The starting design is an 87-residue minibinder that lies across the strands of a bacterial PqqD family protein and reaches its neighbouring helices.

Target sequence: MEVNLNPTEARVNIPGDVLFHELDGEAVLLNLQTGKYFGLDPMGTRIWQYLVEYGSPGTVYNKLLEEYDVDAERLRADLLALVDQLEAHGLIRLDPSLDNHESKA

Starting binder sequence: QAELAFEYIIIDFLVTLLRRLKKMAESGEIEERPTKHMRYFSPPTKGELKQFLSKLKNYLRNNPNASPKERRRIERIIKNLEKRLAQ

Computed backbone of the complex, before any changes:
Amino acid sequence: MEVNLNPTEARVNIPGDVLFHELDGEAVLLNLQTGKYFGLDPMGTRIWQYLVEYGSPGTVYNKLLEEYDVDAERLRADLLALVDQLEAHGLIRLDPSLDNHESKA
Amino acid sequence: QAELAFEYIIIDFLVTLLRRLKKMAESGEIEERPTKHMRYFSPPTKGELKQFLSKLKNYLRNNPNASPKERRRIERIIKNLEKRLAQ
Repeated sequence: MEVNLNPTEARVNIPGDVLFHELDGEAVLLNLQTGKYFGLDPMGTRIWQYLVEYGSPGTVYNKLLEEYDVDAERLRADLLALVDQLEAHGLIRLDPSLDNHESKA
Repeated sequence: QAELAFEYIIIDFLVTLLRRLKKMAESGEIEERPTKHMRYFSPPTKGELKQFLSKLKNYLRNNPNASPKERRRIERIIKNLEKRLAQ
């Protein structure tokens, strides 16, 4: 039995101890709790801004597909890998709002 | 009077980190990439952290009437910086 939530259906929350600033399409993130610093390239920065705005990786995925002429499978993989690393470093928190696999009704 | 608040001190520091990231990329220095769009790189030096810490402490000293919410946020940042500098 797997307890595995689809990250694209999770709700994204930004911890209050995370600082962000964007300049010229790139960004830095600072986790105040760990003192670790991260850079985001232009695509990563856009993903972060959409995560903050929409709160859902699935919505962000659809927005990016509309904005960029990119392979959908590769975009999904890149988005999920970034979301995973953001969570692993405490830069976001994923709140599983669904009971395993049901869509919101 | 300055309309610049505590946020400007943080932004100035973060911009400094961003500019360092850009310089490292231009020089071809080796960086860790947890994933394609994200980089981890050498943290700021202790000197840079001490300077940021000093600016935050000066802000609190010069702004005794800062809101409780703002003061708590600044104090949390200071505590984290002091913890890192003690390592």

The binder's first helix sets I10, I11, F13, L14, L17, L18 and L21 against the target's strands. A binder loop places H37 and M38 beside the target's helices, then leads into a short strand that pairs with target G39. The binder's third helix meets the target loops around D17 and L32. All structures and effects described here come from prediction, not measurement, and real binding may differ.

## Mutant 1: L14A

The L14A variant is dropped, as it is predicted to bind worse than the starting design. Binder L14 rests among target L19, F20, H21, V28 and L30, a largely hydrophobic patch. Alanine reaches only H21, which probably leaves the patch underfilled.

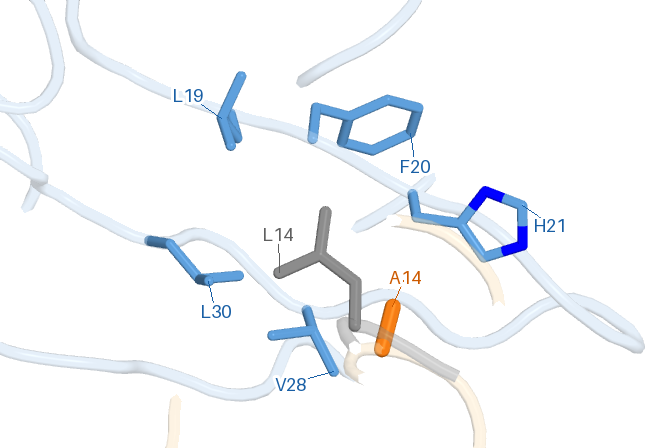
L14A beside target L19, F20, H21, V28 and L30, with the old side chain gray, the new one orange and the target's residues blue. Dashes in these pictures mark polar contacts in a single prediction; the text follows the consensus of the predictions, so the two can differ.

## Mutant 2: L14F

Bottom line on L14F: poorer predicted binding. Phenylalanine keeps most of leucine's partners but misses target L30, and binder L21 loses touch with target G39. Since smaller and larger side chains both fall short, shape seems to matter as well as hydrophobicity. Leucine stays.

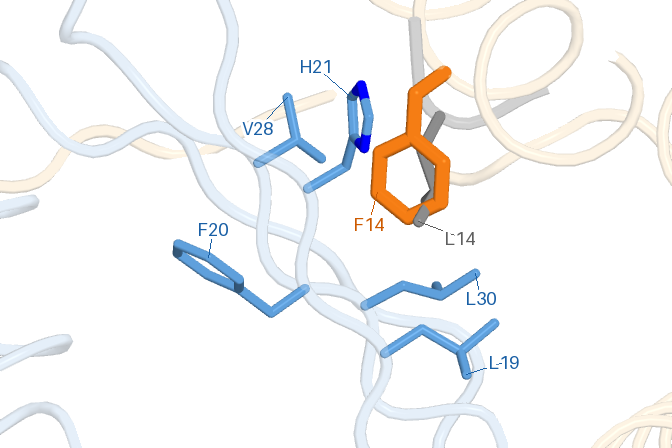
L14F with target L19, F20, H21, V28 and L30.

## Mutant 3: P44L

The computed outcome for P44L, compared with the starting design, is a large gain. In the loop after the binder's strand, proline touches only target Y37. Leucine also reaches target L30 and G35 and forms a backbone hydrogen bond with G35. Unlike proline, it has a backbone NH to donate, so the gain may reflect both bonding and hydrophobic burial.

Elsewhere, binder L21 shifts from target G39 to Y37 and F38, and binder K22 forms a salt bridge with target E26. This mutant becomes the working design.

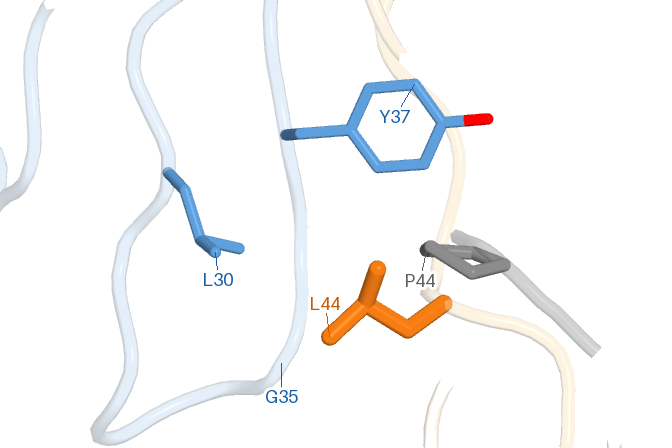
P44L with target L30, G35 and Y37, the old binder overlaid on the new pose.

## Mutant 4: L14V, L18Q, P34A

Following L14V, L18Q and P34A, the target is expected to be bound far worse than by the working design. Valine at 14 retains only target H21 and V28. Polar glutamine at 18 trades target A27 for L23, while loop position 34 still touches target Q85. Weakened hydrophobic packing along the first helix is a plausible cause, though no change is isolated.

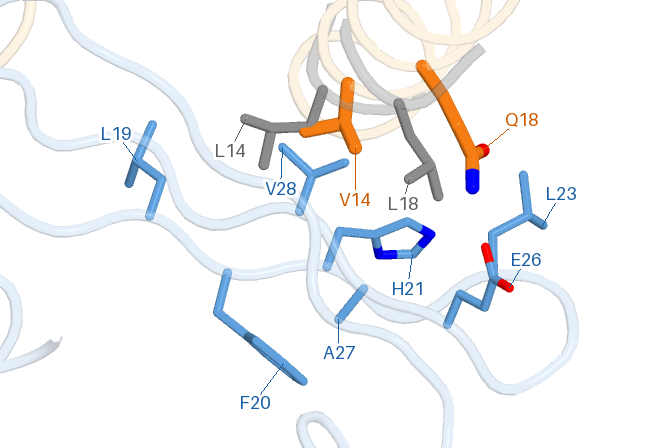
L14V and L18Q with target L19, F20, H21, L23, E26, A27 and V28.

## Mutant 5: N80R

Within the binder, the N80R change does not appreciably alter predicted affinity. Asparagine, on the third helix, hydrogen-bonds to target D17 and Q33. Arginine replaces those bonds with a salt bridge to D17 and still touches target L32. The exchange appears even, and N80 stays.

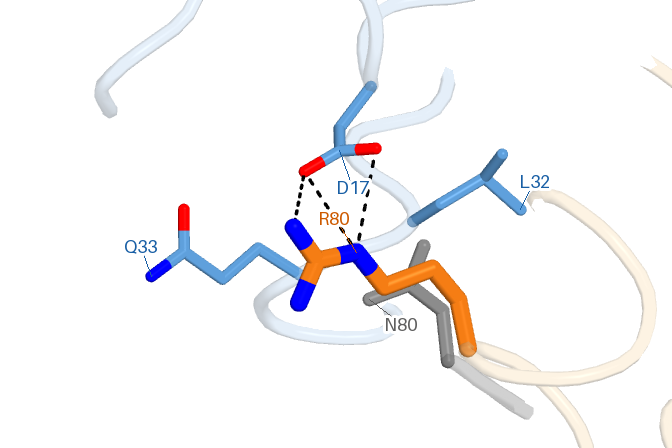
N80R with target D17, L32 and Q33.

## Mutant 6: K36Q

Summary for K36Q: a neutral change in predicted binding, so it is not kept. The lysine in the binder's loop forms a salt bridge with target D78, whereas uncharged glutamine simply touches it. That bridge seems to contribute little, as is common where water competes for the charges.

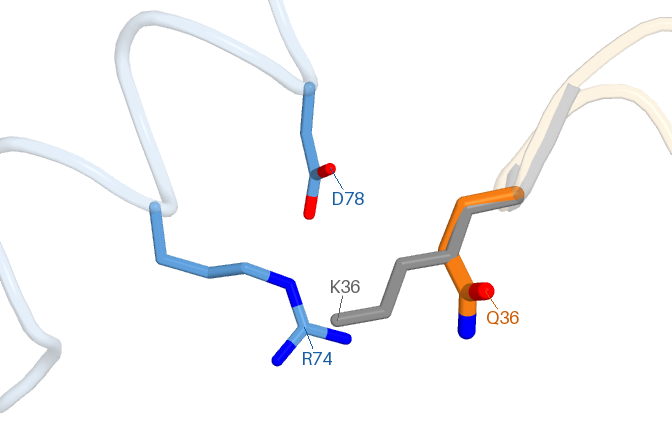
K36Q with target R74 and D78.

## Mutant 7: R33N, F41E, P43E

The R33N, F41E, P43E variant is a keeper, predicted to bind the target better. On the binder's strand, F41 lies against target K36 and F38. Glutamate keeps the F38 contact and forms a salt bridge with that lysine. E43 also settles against target K36, which proline only grazed. Loop position 33 has no steady contact before or after, and binder M38 now reaches target H89.

Acidic side chains beside a lysine offer a likely explanation, but the credit cannot be divided. All three changes enter the working design.

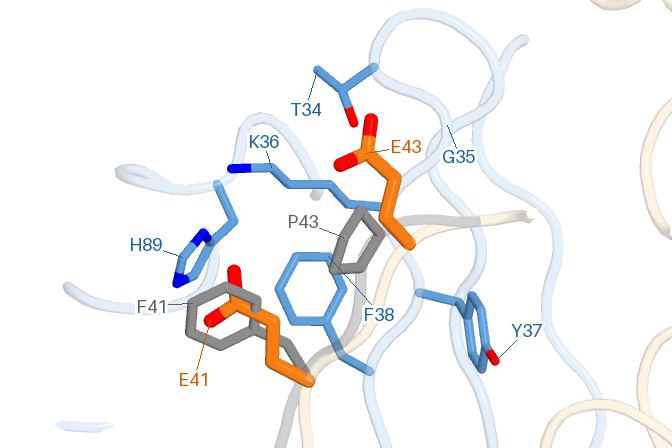
F41E and P43E with target T34, G35, K36, Y37, F38 and H89.

## Mutant 8: H37M

Bottom line on H37M: predicted binding is essentially unaffected. Binder H37 hydrogen-bonds to target D41 and touches M43, G44 and D78. Methionine gives up the side-chain bond, keeps the backbone bond to D41 and extends to target I47 and L82. Added hydrophobic contact may offset the polar loss. Histidine stays.

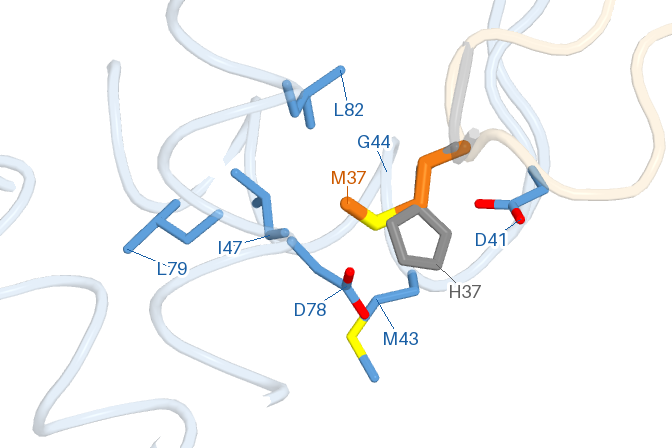
H37M with target D41, M43, G44, I47, D78, L79 and L82.

## Mutant 9: V15T, T16A, M38I

The predicted outcome for V15T, T16A and M38I, set against the working design, is a wash. On the first helix, threonine at 15 loosens valine's contact with target L23, and position 16 has no steady partner either way. Isoleucine at 38 keeps target F38, L40, L82 and Q85 but falls short of L86 and H89. The remaining contacts apparently suffice, and none of the changes is kept.

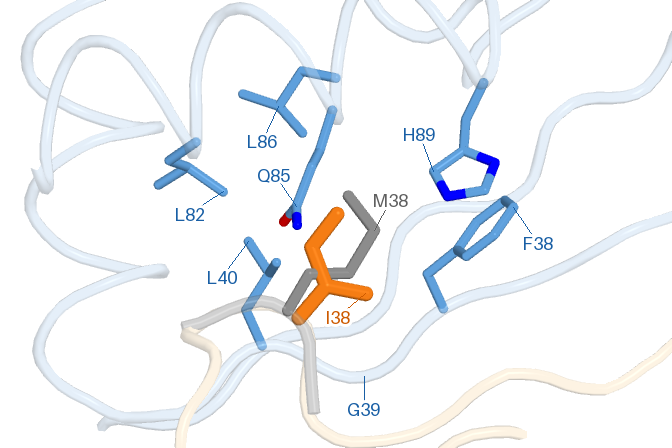
M38I with target F38, G39, L40, L82, Q85, L86 and H89.

## Mutant 10: R39K

Following R39K, the target is predicted to be bound about as well as before. Lysine loses arginine's salt bridge with target D41 but keeps the backbone hydrogen bond to target G39. This strand position may matter more for its backbone than for its charge pair. Arginine stays.

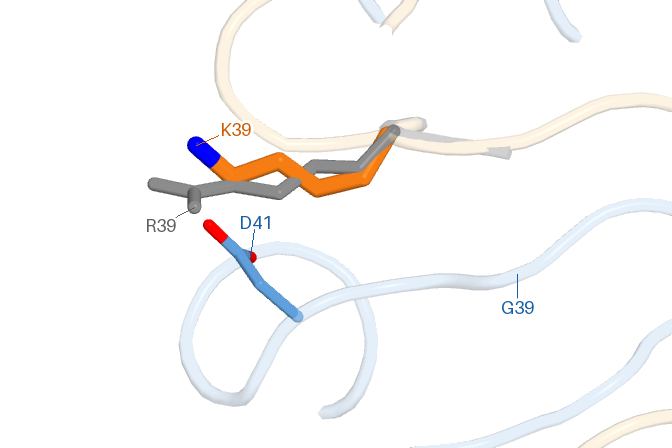
R39K with target G39 and D41.

## Mutant 11: I11P, L18K, R39K

Together, I11P, L18K and R39K sharply decrease the binder's predicted affinity. Proline at 11 still touches target H21, but tends to disrupt helices. Lysine at 18 leaves hydrophobic target A27 and V28 for E26, and binder F13 loses target L30. K39 retains only its backbone bond. Because R39K alone is neutral, suspicion falls on the helix changes, singly or together.

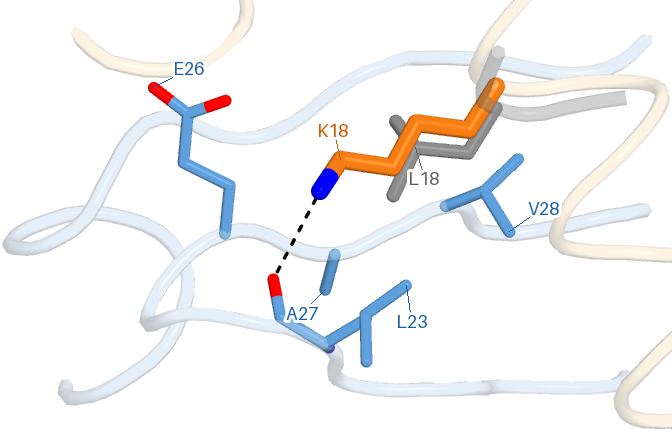
L18K with target L23, E26, A27 and V28.

## Mutant 12: M38I

Summary for M38I: neutral for predicted binding, and not adopted. On its own, isoleucine again misses target L86 and H89 while holding F38, L40, L82 and Q85. This hydrophobic pocket between the target's strand and helix seems not to need methionine's full reach.

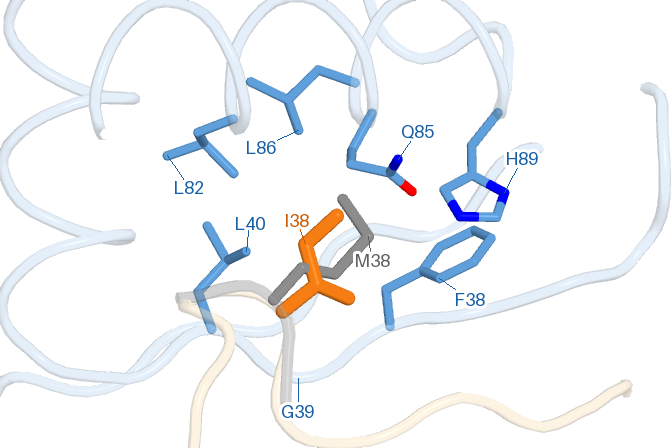
M38I with target F38, G39, L40, L82, Q85, L86 and H89.

## Mutant 13: R20N

The R20N variant brings no predicted gain or loss. From the first helix, arginine hydrogen-bonds to target Y37, which the shorter asparagine only brushes. The bond appears dispensable, perhaps because binder L17, L21 and L44 also engage that tyrosine. R20 stays.

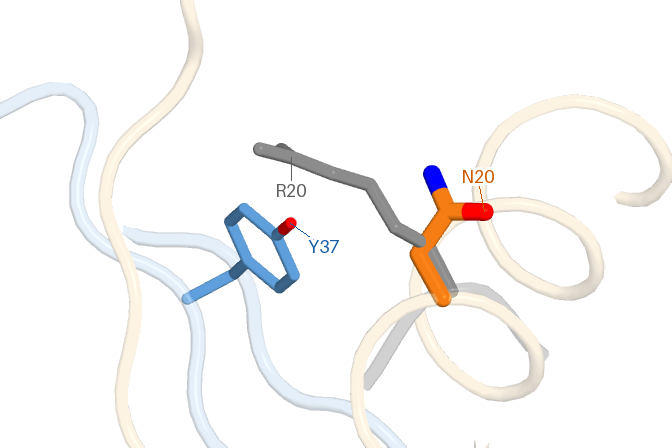
R20N with target Y37.

## Mutant 14: L21Y

Bottom line on L21Y: weaker predicted binding, so leucine stays. Binder L21 nestles against the aromatic target residues Y37 and F38, whereas tyrosine touches G39 instead. The salt bridge from binder K22 to target E26 also disappears, as does binder M38's contact with target H89. The bulky ring probably fits poorly and disturbs its surroundings.

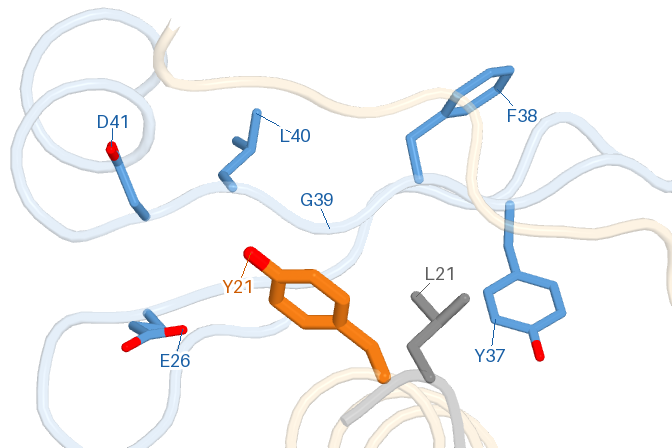
L21Y with target E26, Y37, F38, G39, L40 and D41.

## Mutant 15: H37M, M38I, R73E

Relative to the working design, the computed outcome for H37M, M38I and R73E is a wash. M37 again swaps a side-chain hydrogen bond for contact with target I47 and L82, while I38 holds target F38, L40 and L82. On the third helix, R73 merely skims target L19, and glutamate has no steady partner. The loop tolerates both substitutions at once, but nothing is carried forward.

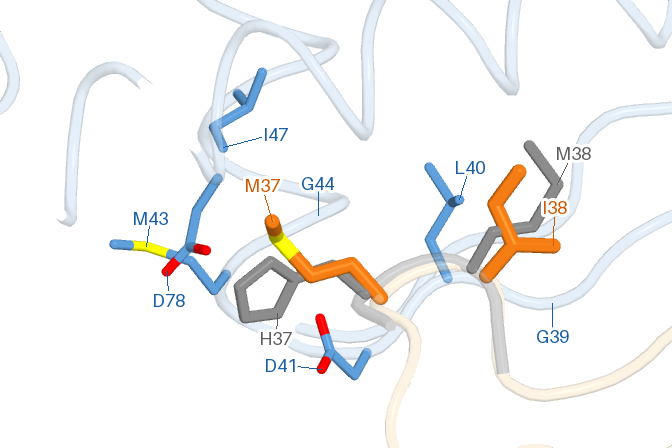
H37M and M38I with target G39, L40, D41, M43, G44, I47 and D78.

## Mutant 16: L21W, Y40K, N80Y

Following L21W, Y40K and N80Y, the target is expected to be bound far worse. Tryptophan at 21, like tyrosine, leaves target Y37 and F38 for G39. Lysine at 40 loses all steady contact, including the backbone bond to target G39. Tyrosine at 80 keeps a hydrogen bond to target D17 but not Q33. Crowding at 21 and weaker strand pairing are both plausible causes, and this mutant cannot separate them.

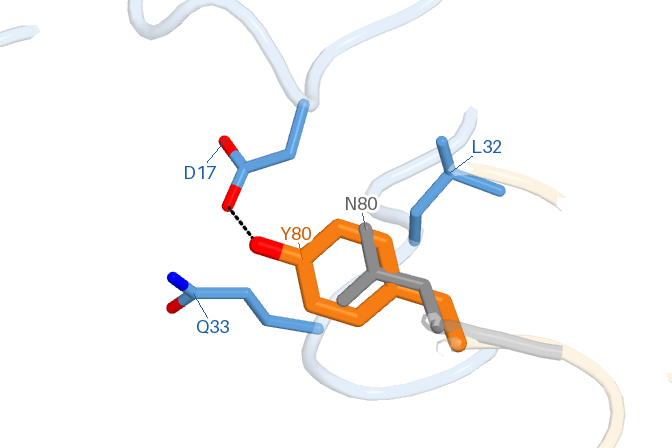
N80Y with target D17, L32 and Q33.

## Mutant 17: R76F

The R76F change leaves the binder's predicted affinity much the same. In the working design, this third-helix arginine makes only glancing contact with target D17. Phenylalanine lies against target G16 and D17, which offer little hydrophobic surface, possibly explaining the lack of benefit. R76 stays.

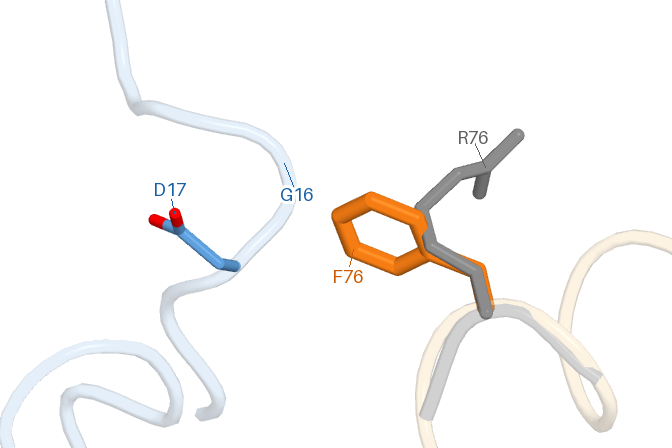
R76F with target G16 and D17.

## Mutant 18: R19H

Summary for R19H: a neutral change by prediction, and not retained. Arginine and histidine both only graze target L23 from the first helix, suggesting that this position lies at the fringe of the interface.

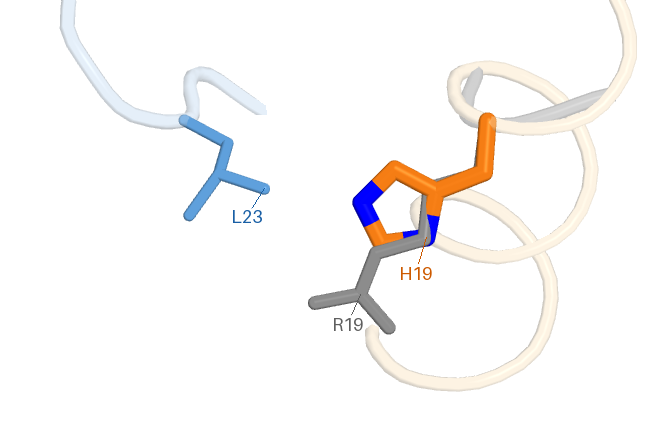
R19H with target L23.

## Mutant 19: Y40H

The Y40H variant shows neither gain nor loss in modelled binding and is set aside. Histidine gives up tyrosine's packing against target G39, and binder E41 loses its salt bridge with target K36. The backbone bond to G39 survives, unlike in the mutant containing Y40K, which is consistent with strand pairing mattering more than the ring.

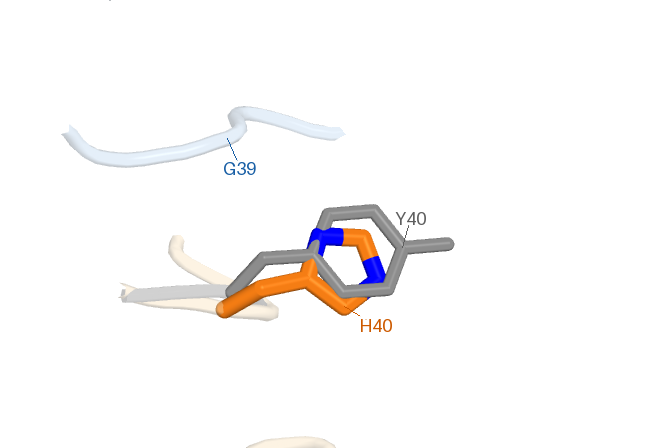
Y40H with target G39.

## What the target wants

The best design carries R33N, F41E, P43E and P44L, and is predicted to bind far better than the start.

Final binder sequence: QAELAFEYIIIDFLVTLLRRLKKMAESGEIEENPTKHMRYESELTKGELKQFLSKLKNYLRNNPNASPKERRRIERIIKNLEKRLAQ

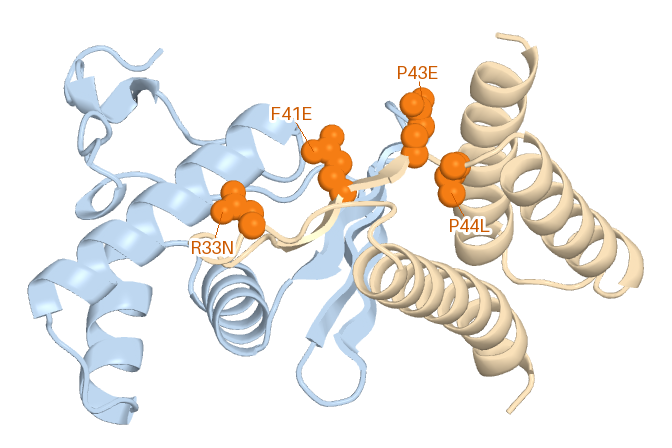
The final complex, with the target pale blue, the binder pale orange and the side chains that differ from the start as orange spheres.

The predictions favor well-fitted aliphatic side chains against the target's strands. Leucine is preferred at binder 14, over target L19, V28 and L30, and at 21, against target Y37 and F38. Leucine at 44 gives the largest predicted gain, covering target L30 and Y37 while bonding to the G35 backbone. Keeping I11 and L18 also looks prudent, though they change only in combinations.

They also favor a binder strand paired with target Y37 and G39, with glutamates at 41 and 43 beside target K36, a benefit seen only together with R33N. Binder 38 fills the pocket at target F38, L40 and L82 with either methionine or isoleucine, and 37 accepts histidine or methionine. The individual substitutions at binder 19, 20, 36, 39, 40, 76 and 80 make little predicted difference.

What to avoid, by these predictions, is a small or aromatic residue at binder 14 and a bulky ring at 21. More tentatively, avoid polar residues at 18, proline within the first helix and anything that unpairs the strand.